# Mutating a nanobody against the quinol monooxygenase YgiN

The target, YgiN from Rhizobium: MATNNNETAALAPTTYFIKFKVKPGKNADFEKAIGEVMDGVREKETGNVYCDLLRFPEDHQTYAIVERFKDVEASAIHAEGEHIETFKAAILKNDLLDGPPEVQDLAFIRSK

The starting nanobody: EVQLVESGGGLVQAGGSLRLSCVASGITSDDNWMAWYRQPPGNERDWVATIKDDDINYADSVKGRFTVSRDNAKNTLYLQMNSLEPEDTATYYCWDWDSKIWGQGTLVTVSS

The two are predicted to dock like this:
């Protein structure tokens, strides 16, 4: 079998890199809103492996989330969570971002 | 299946107006998170505006000149573009957050 089905499944997106371009003056409000998402992940999402909020050191208006889920089902549960819907509403109601979050789907390869 | 079809593009003189339409089908989510983007010739796709429910956010470069509206009975998202400038020349796309589906685009050319 030249193509490995396990290799194809291992490349299915369960790891994400997400960038947020935050409008000037909105950093504290954004950090509060995304912090509530991360609290929801910690409290409700047993399928999350990690979820880290980061900020670019030379561009304080750009944040990133690096996150991994155990499988596609856990990823789908996350995407449909009430805390995600609340976050979407908050970023628009408070005009927090210069556009929707930029999502990159990544395949998990290994960890230490 | 989600499908998005943009229309209303064309050639217009600087200072003119156009109204773009994006007809959506197959959207069953309550989320209603959609956006307008544009891609100038030879450049990357730029965010223009986002709508979720009644909350609308605009890129600074179009604020005050462009207006988003929605007709739920027709499943149509509109972009009213006023005071057009040559720098607004681009292919305009609508985008749906939940499905991650883009439309095919509609070309707007603003002549000086």
């Amino acid at each position: 079998m030249a193509t490995n089905n396990n290799e194809t499944a291992a490349l299915a997106p369960t790891t994400y890199f997400i960038k947020f371009k935050v409008k000037p003056g909105k950093n504290a409000d954004f950090e509060k809103a995304i912090g509530e998402v991360m609290d929801g992940v910690r409290e409700k999402e047993t399928g999350n492996v990690y979820c880290d909020l980061l900020r670019f050191p030379e561009d304080h208006q750009t944040y990133a989330i690096v996150e991994r889920f155990k499988d596609v089902e856990a990823s789908a549960i996350h995407a449909e969570g009430e805390h995600i819907e609340t976050f979407k509403a908050a970023i628009l109601k408070n005009d927090l971002l210069d556009g929707p979050p930029e999502v990159q789907d990544l395949a998990f390869i290994r960890s230490k | 299946e989600v499908q998005l079809v943009e229309s209303g593009g064309g050639l217009v003189q600087a200072g003119g107006s156009l109204r773009l339409s994006c007809v959506a089908s197959g959207i069953t989510s309550d989320d209603n998170w959609m956006a307008w983007y544009r891609q100038p010739p030879g450049n990357e796709r730029d965010w223009v505006a986002t709508i979720k429910d009644d909350d609308i956010n605009y890129a600074d470069s179009v604020k005050g000149r462009f207006t988003v509206s929605r007709d739920n009975a027709k499943n149509t998202l509109y972009l009213q573009m006023n005071s057009l400038e040559p720098e607004d020349t681009a292919t305009y796309y609508c985008w749906d957050w939940d499905s991650k589906i883009w439309g095919q685009g509609t070309l707007v050319t603003v002549s000086s």

The site spanned a helix carrying the target's Glu85, Lys88, Leu92 and Lys93, a loop running through Asp95 to Pro100 and Pro101, and a neighbouring strand. The binder's Trp33 and Trp97 reached both helix and loop, its CDR2 lay along the helix, and its framework residues Tyr37 and Trp47 met the loop. Numbering is sequential along each chain, not by an antibody scheme.

All structures and binding outcomes here were computed, so they are plausible estimates rather than measurements.

## Asn57Arg and Trp97Glu

With arginine in place of Asn57 and glutamate in place of Trp97, the mutant was predicted to be a far worse binder than the starting design. It had no reliable docked position. Asn57 had hydrogen-bonded to the backbone of the target's Leu92, and Trp97 had covered target residues Lys88, Pro100, Pro101 and Val103. Either loss could have mattered, and the starting design remained the current lead.

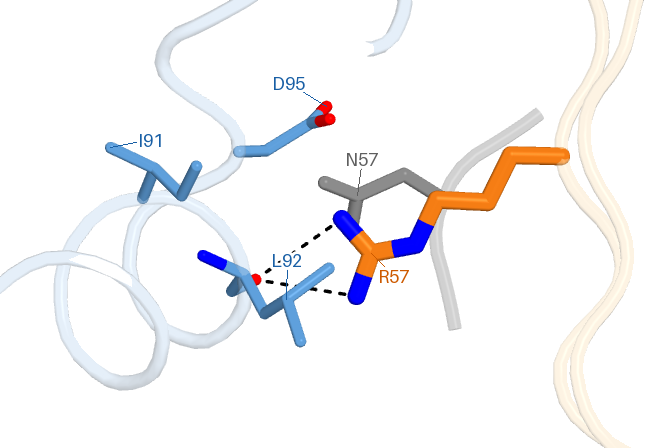
Arginine (orange) in place of Asn57 (gray), with the target's Ile91, Leu92 and Asp95 (blue). In every panel, a dashed line is a polar contact in that particular model; the text goes by what most predictions agree on, which may be fewer bonds.

## Asp31Asn and Asn57Ser

For asparagine in place of Asp31 and serine in place of Asn57, binding was expected to match the current lead's. Neutralizing position 31 removed a salt bridge to the target's Lys88, but also a like-charge encounter with its Glu85. Ser57 traded contact with the target's Leu92 for a hydrogen bond to its Asp95. These changes may have cancelled, and neither mutation was kept.

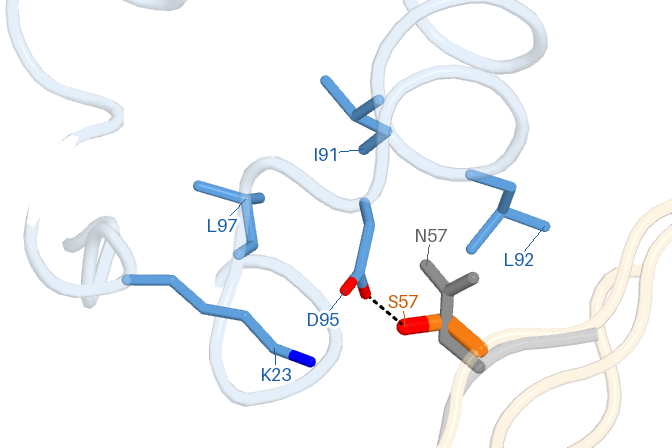
Serine in place of Asn57, with the target's Leu92 and Asp95.

## Lys52Phe and Lys100Arg

After phenylalanine went in place of Lys52 and arginine in place of Lys100, the binder was predicted to hold tighter. Phe52 gave up a salt bridge to the target's Glu85 and lay against its Lys88 and Ala89. In CDR3, where lysine had found no steady partner, Arg100 touched the target's Val103 and paired with its Asp105. The binder's Trp33 also gained a hydrogen bond to the Lys88 backbone. The credit could not be divided, and both mutations entered the current lead.

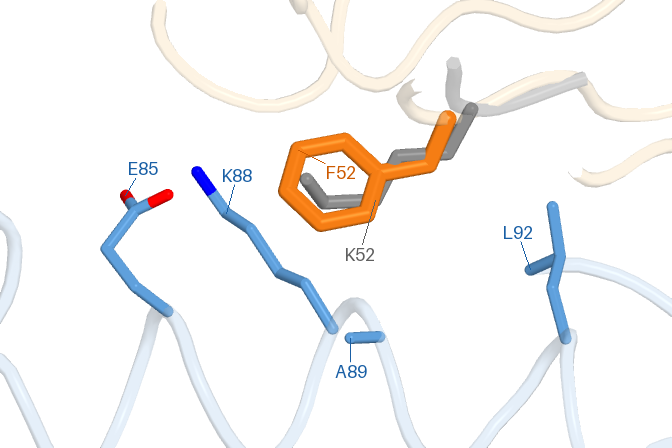
Phenylalanine in place of Lys52, with the target's Glu85, Lys88, Ala89 and Leu92.

## Asn57Ser and Trp95Arg

Serine in place of Asn57, with arginine in place of Trp95, brought a predicted loss of affinity. Ser57 again bonded to the target's Asp95 instead of its Leu92, while Arg95 lost tryptophan's contact with the target's Pro100. Since serine had been tolerated in an earlier pair, suspicion fell on removing the aromatic ring, a natural partner for proline. The mutant was dropped.

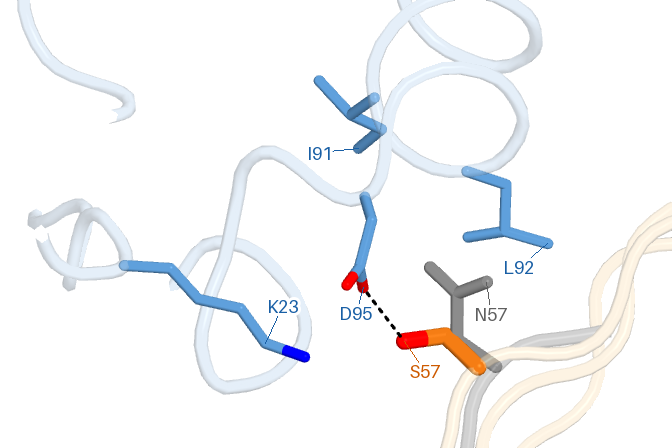
Serine in place of Asn57, near the target's Ile91, Leu92 and Asp95.

## Trp33Ala and Asp55Tyr

The mutant with alanine in place of Trp33 and tyrosine in place of Asp55 was modelled as a better binder than the current lead. Ala33 only grazed the target's Lys88, surrendering tryptophan's broad contact with helix and loop. Tyr55 rested on the target's Leu92 and Lys93, where aspartate had formed a salt bridge, and the binder's Trp97 now reached Leu92. Better packing elsewhere may have repaid the loss, though neither mutation was isolated. Both were carried forward.

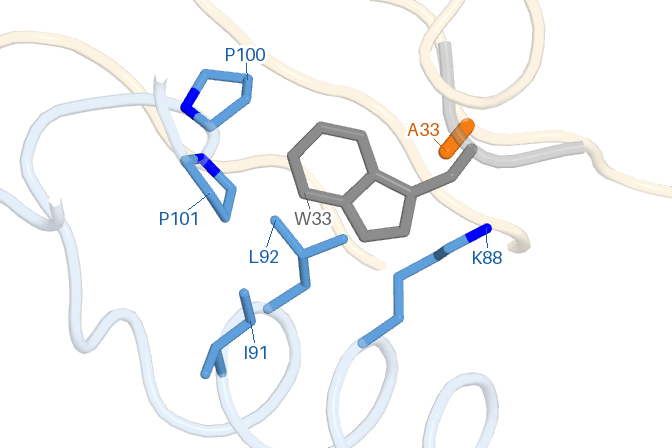
Alanine in place of Trp33, with the target's Lys88, Ile91, Leu92, Pro100 and Pro101.

## Phe52Leu and Tyr58Asn

With leucine in place of Phe52 and asparagine in place of Tyr58, expected binding was on par with the current lead's. Leu52 kept the contacts with the target's Lys88, Ala89 and Leu92, suggesting that an aromatic ring was optional there. Position 58 lost a backbone hydrogen bond to the target's Lys23 at no evident cost. The current lead stood.

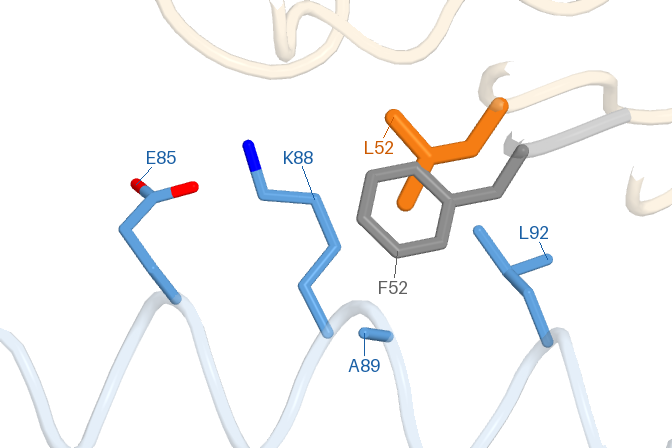
Leucine in place of Phe52, with the target's Lys88, Ala89 and Leu92.

## Ala33Val

With valine in place of Ala33, the modelled binder held about as before. Valine reached the target's Leu92, but the binder's Phe52 lost contact with the target's Lys88. One contact seemingly paid for the other, and alanine stayed.

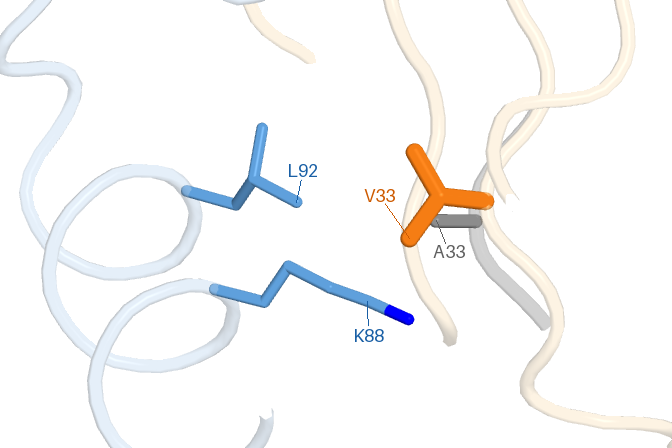
Valine in place of Ala33, with the target's Lys88 and Leu92.

## Tyr55His and Tyr58Met

Histidine in place of Tyr55 and methionine in place of Tyr58 made little difference to predicted affinity. The smaller ring at 55 kept the target's Lys93 but let go of its Leu92, and Met58 only brushed its Lys23. Both positions appeared forgiving, but neither mutation was adopted.

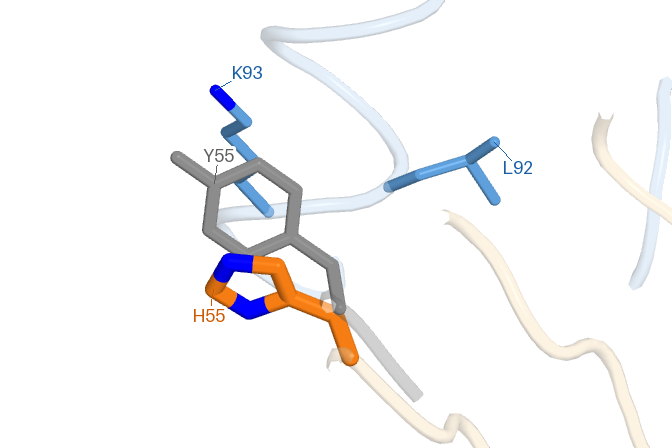
Histidine in place of Tyr55, with the target's Leu92 and Lys93.

## Ala33Lys and Phe52Ile

Lysine in place of Ala33 and isoleucine in place of Phe52 gave a worse predicted binder than the current lead. Lys33 formed a salt bridge with the target's Glu85 but brought its positive charge close to the target's Lys88. Ile52 missed the target's Ala89, and contacts with its Pro100 and Asp95 were lost elsewhere. Repulsion or poorer packing could have outweighed the new bridge, and the pair was discarded.

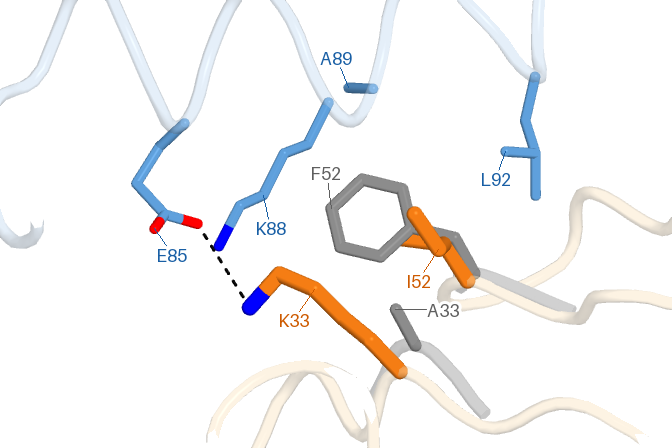
Lysine in place of Ala33 and isoleucine in place of Phe52, with the target's Glu85, Lys88, Ala89 and Leu92.

## Tyr55Glu and Arg100Lys

For glutamate in place of Tyr55 and lysine in place of Arg100, expected binding was weaker than the current lead's. Glu55 touched the target's Lys93 but not its Leu92. Lys100 held neither the target's Val103 nor its Asp105, perhaps lacking arginine's reach and broad guanidinium group. A new salt bridge from the binder's Asp53 to the target's Lys93 did not compensate, and the mutant was set aside.

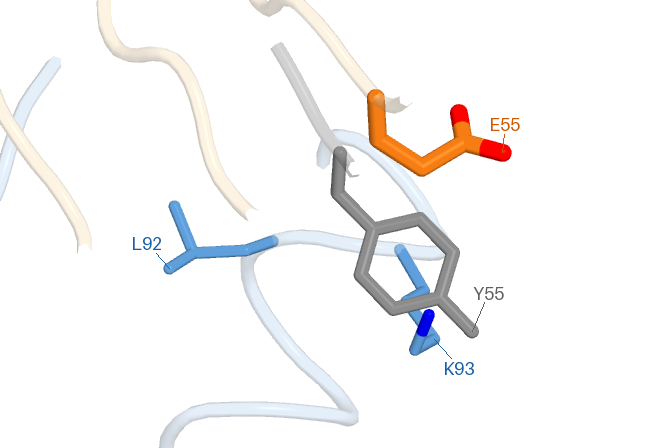
Glutamate in place of Tyr55, with the target's Leu92 and Lys93.

## Ala33Leu

With leucine in place of Ala33, the binder was predicted to grip more tightly. Leucine packed against the target's Lys88, whose long hydrocarbon stem offers a nonpolar surface. The binder's Asp31 also ceased to crowd the target's Glu85, although Tyr37 and Trp97 lost contacts with the target's Pro100 and Ile91, respectively. This lone mutation earned the credit, plausibly by filling space without adding charge, and joined the current lead.

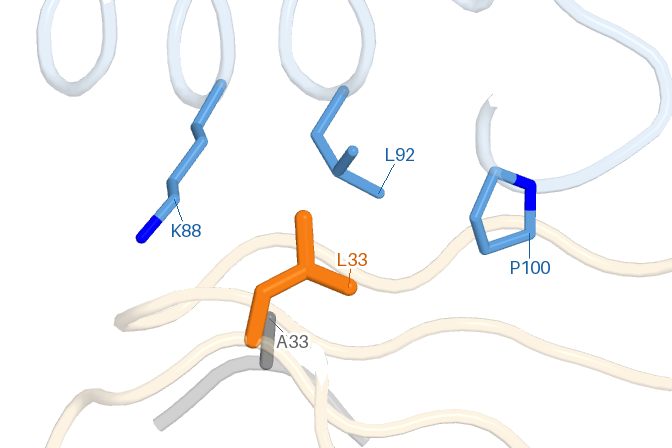
Leucine in place of Ala33, with the target's Lys88, Leu92 and Pro100.

## Thr50Arg and Asn57Asp

Arginine in place of Thr50, with aspartate in place of Asn57, caused a large predicted loss of affinity. The mutant could not be placed with confidence. Both original residues had touched the target's Leu92. Arginine may have been too bulky there, or aspartate repelled by the target's Asp95. Neither was retained.

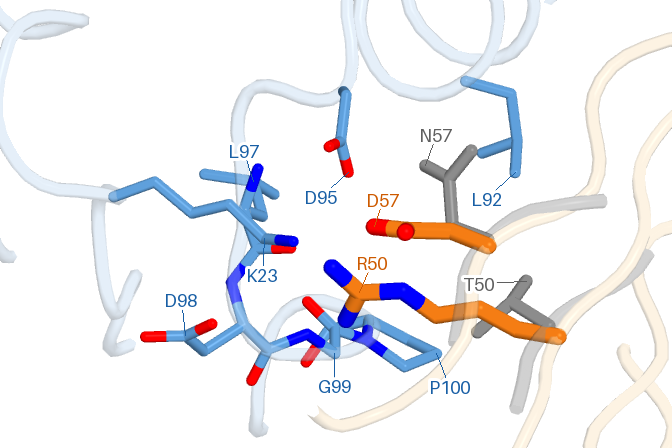
Arginine in place of Thr50 and aspartate in place of Asn57, laid onto the earlier design's pose near the target's Leu92, Asp95 and Pro100.

## Tyr55Glu

With only glutamate in place of Tyr55, the mutant was predicted to be as good a binder as the current lead. Like tyrosine, glutamate lay against the target's Leu92 and Lys93. This pointed to the loss of the binder's Arg100 as the earlier pair's problem, although position 33 had changed since. Tyrosine stayed.

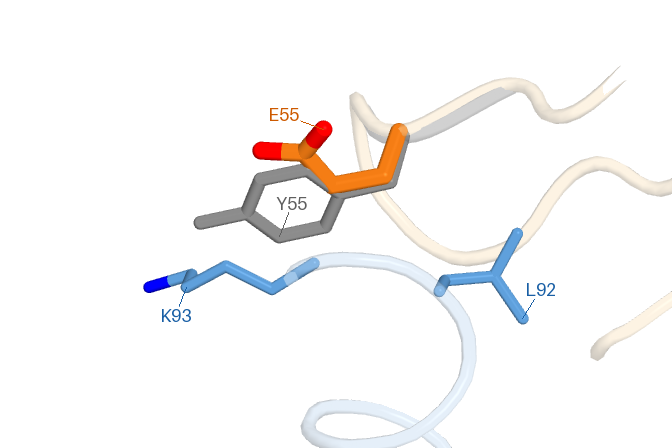
Glutamate in place of Tyr55, beside the target's Leu92 and Lys93.

## Leu33Met and Asn57Pro

For methionine in place of Leu33 and proline in place of Asn57, expected binding fell far below the current lead's. No dependable complex emerged. Methionine was a fairly conservative replacement beside the target's Lys88, whereas proline constrains the backbone and could not donate asparagine's hydrogen bond to the target's Leu92. Proline was thus the likelier culprit, and both were rejected.

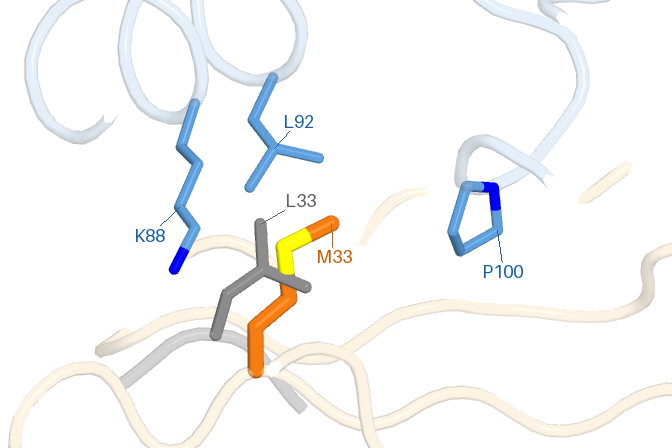
Methionine in place of Leu33, with the target's Lys88, Leu92 and Pro100.

## Tyr55Arg and Asp98Ser

After arginine went in place of Tyr55 and serine in place of Asp98, the binder was predicted to hold far more loosely. Its position on the target became uncertain. Arginine would have put a positive charge beside the target's Lys93, and serine removed the binder's Asp98 salt bridge to the target's Lys88. Either could have hurt, and the current lead was unchanged.

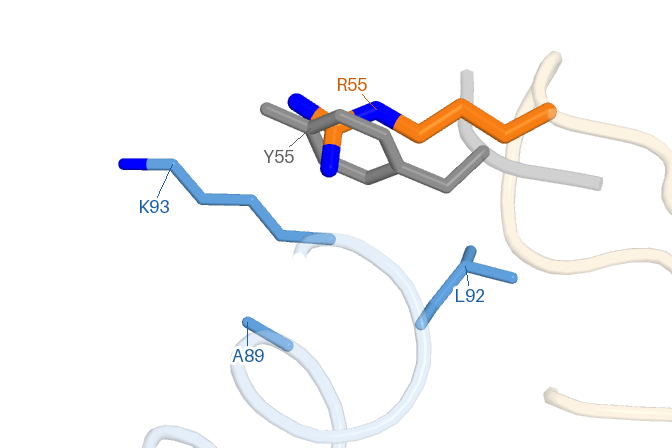
Arginine in place of Tyr55, with the target's Ala89, Leu92 and Lys93.

## Asn57Lys and Arg100Phe

Lysine in place of Asn57 and phenylalanine in place of Arg100 produced a steep predicted drop in affinity. Lys57 still touched the target's Leu92 and Asp95, and Phe100 its Val103, but the hydrogen bond to the Leu92 backbone and the salt bridge to the target's Asp105 were gone. Packing alone apparently could not replace these polar links, and the mutant was dropped.

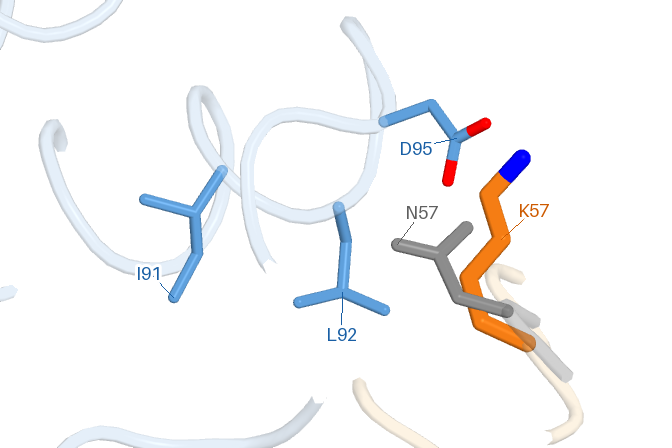
Lysine in place of Asn57, with the target's Ile91, Leu92 and Asp95.

## Asn57His and Trp95Leu

Histidine in place of Asn57 and leucine in place of Trp95 yielded a worse predicted binder than the current lead. His57 preserved the hydrogen bond to the target's Leu92 and added one to its Asp95. Leu95, however, lost the target's Pro100, and the binder shifted, bringing its Leu33 and Tyr37 against that proline. As with Arg95, losing tryptophan seemed the likelier cause. Neither mutation was kept.

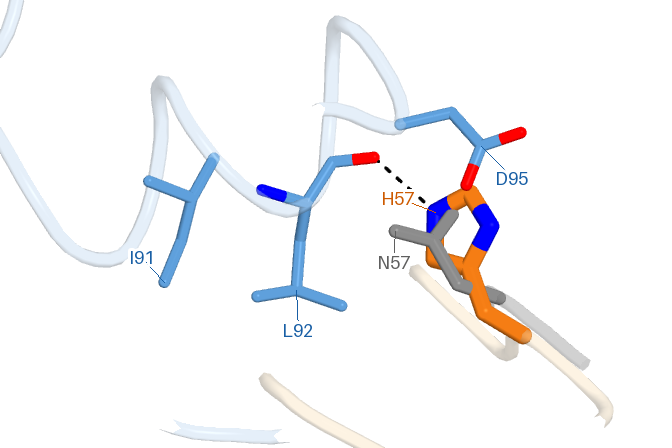
Histidine in place of Asn57, with the target's Ile91, Leu92 and Asp95.

## The resulting design

The best design carried Leu33, Phe52, Tyr55 and Arg100. Its interface was confidently modelled, and it was predicted to bind far better than the start.

Its sequence: EVQLVESGGGLVQAGGSLRLSCVASGITSDDNLMAWYRQPPGNERDWVATIFDDYINYADSVKGRFTVSRDNAKNTLYLQMNSLEPEDTATYYCWDWDSRIWGQGTLVTVSS

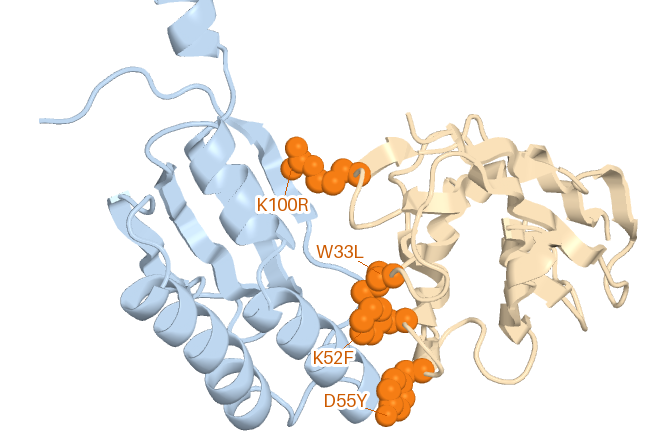
The final complex, with the target pale blue, the binder pale orange and the side chains that differ from the start as orange spheres.

## What this target wants

The predictions favored nonpolar packing along the target's helix around Lys88 and Leu92. At binder position 33, leucine outdid alanine, while valine only matched it. Phenylalanine or leucine suited 52, and 55 accepted tyrosine, histidine or glutamate. Over the target's Pro100 and Pro101, the favored designs kept the binder's Trp95 and Trp97, supported by Trp47, which was never varied.

They also favored particular polar links: arginine at binder position 100 for the target's Asp105, asparagine at 57 for the Leu92 backbone (serine was tolerated in one pair), and probably aspartate at 98 for the target's Lys88.

Although these warnings all came from paired mutations, the predictions argued against positive charge at binder positions 33 and 55, beside the target's lysines, against arginine at 50, against proline or charged residues at 57, and against giving up Trp95, Trp97 or Arg100.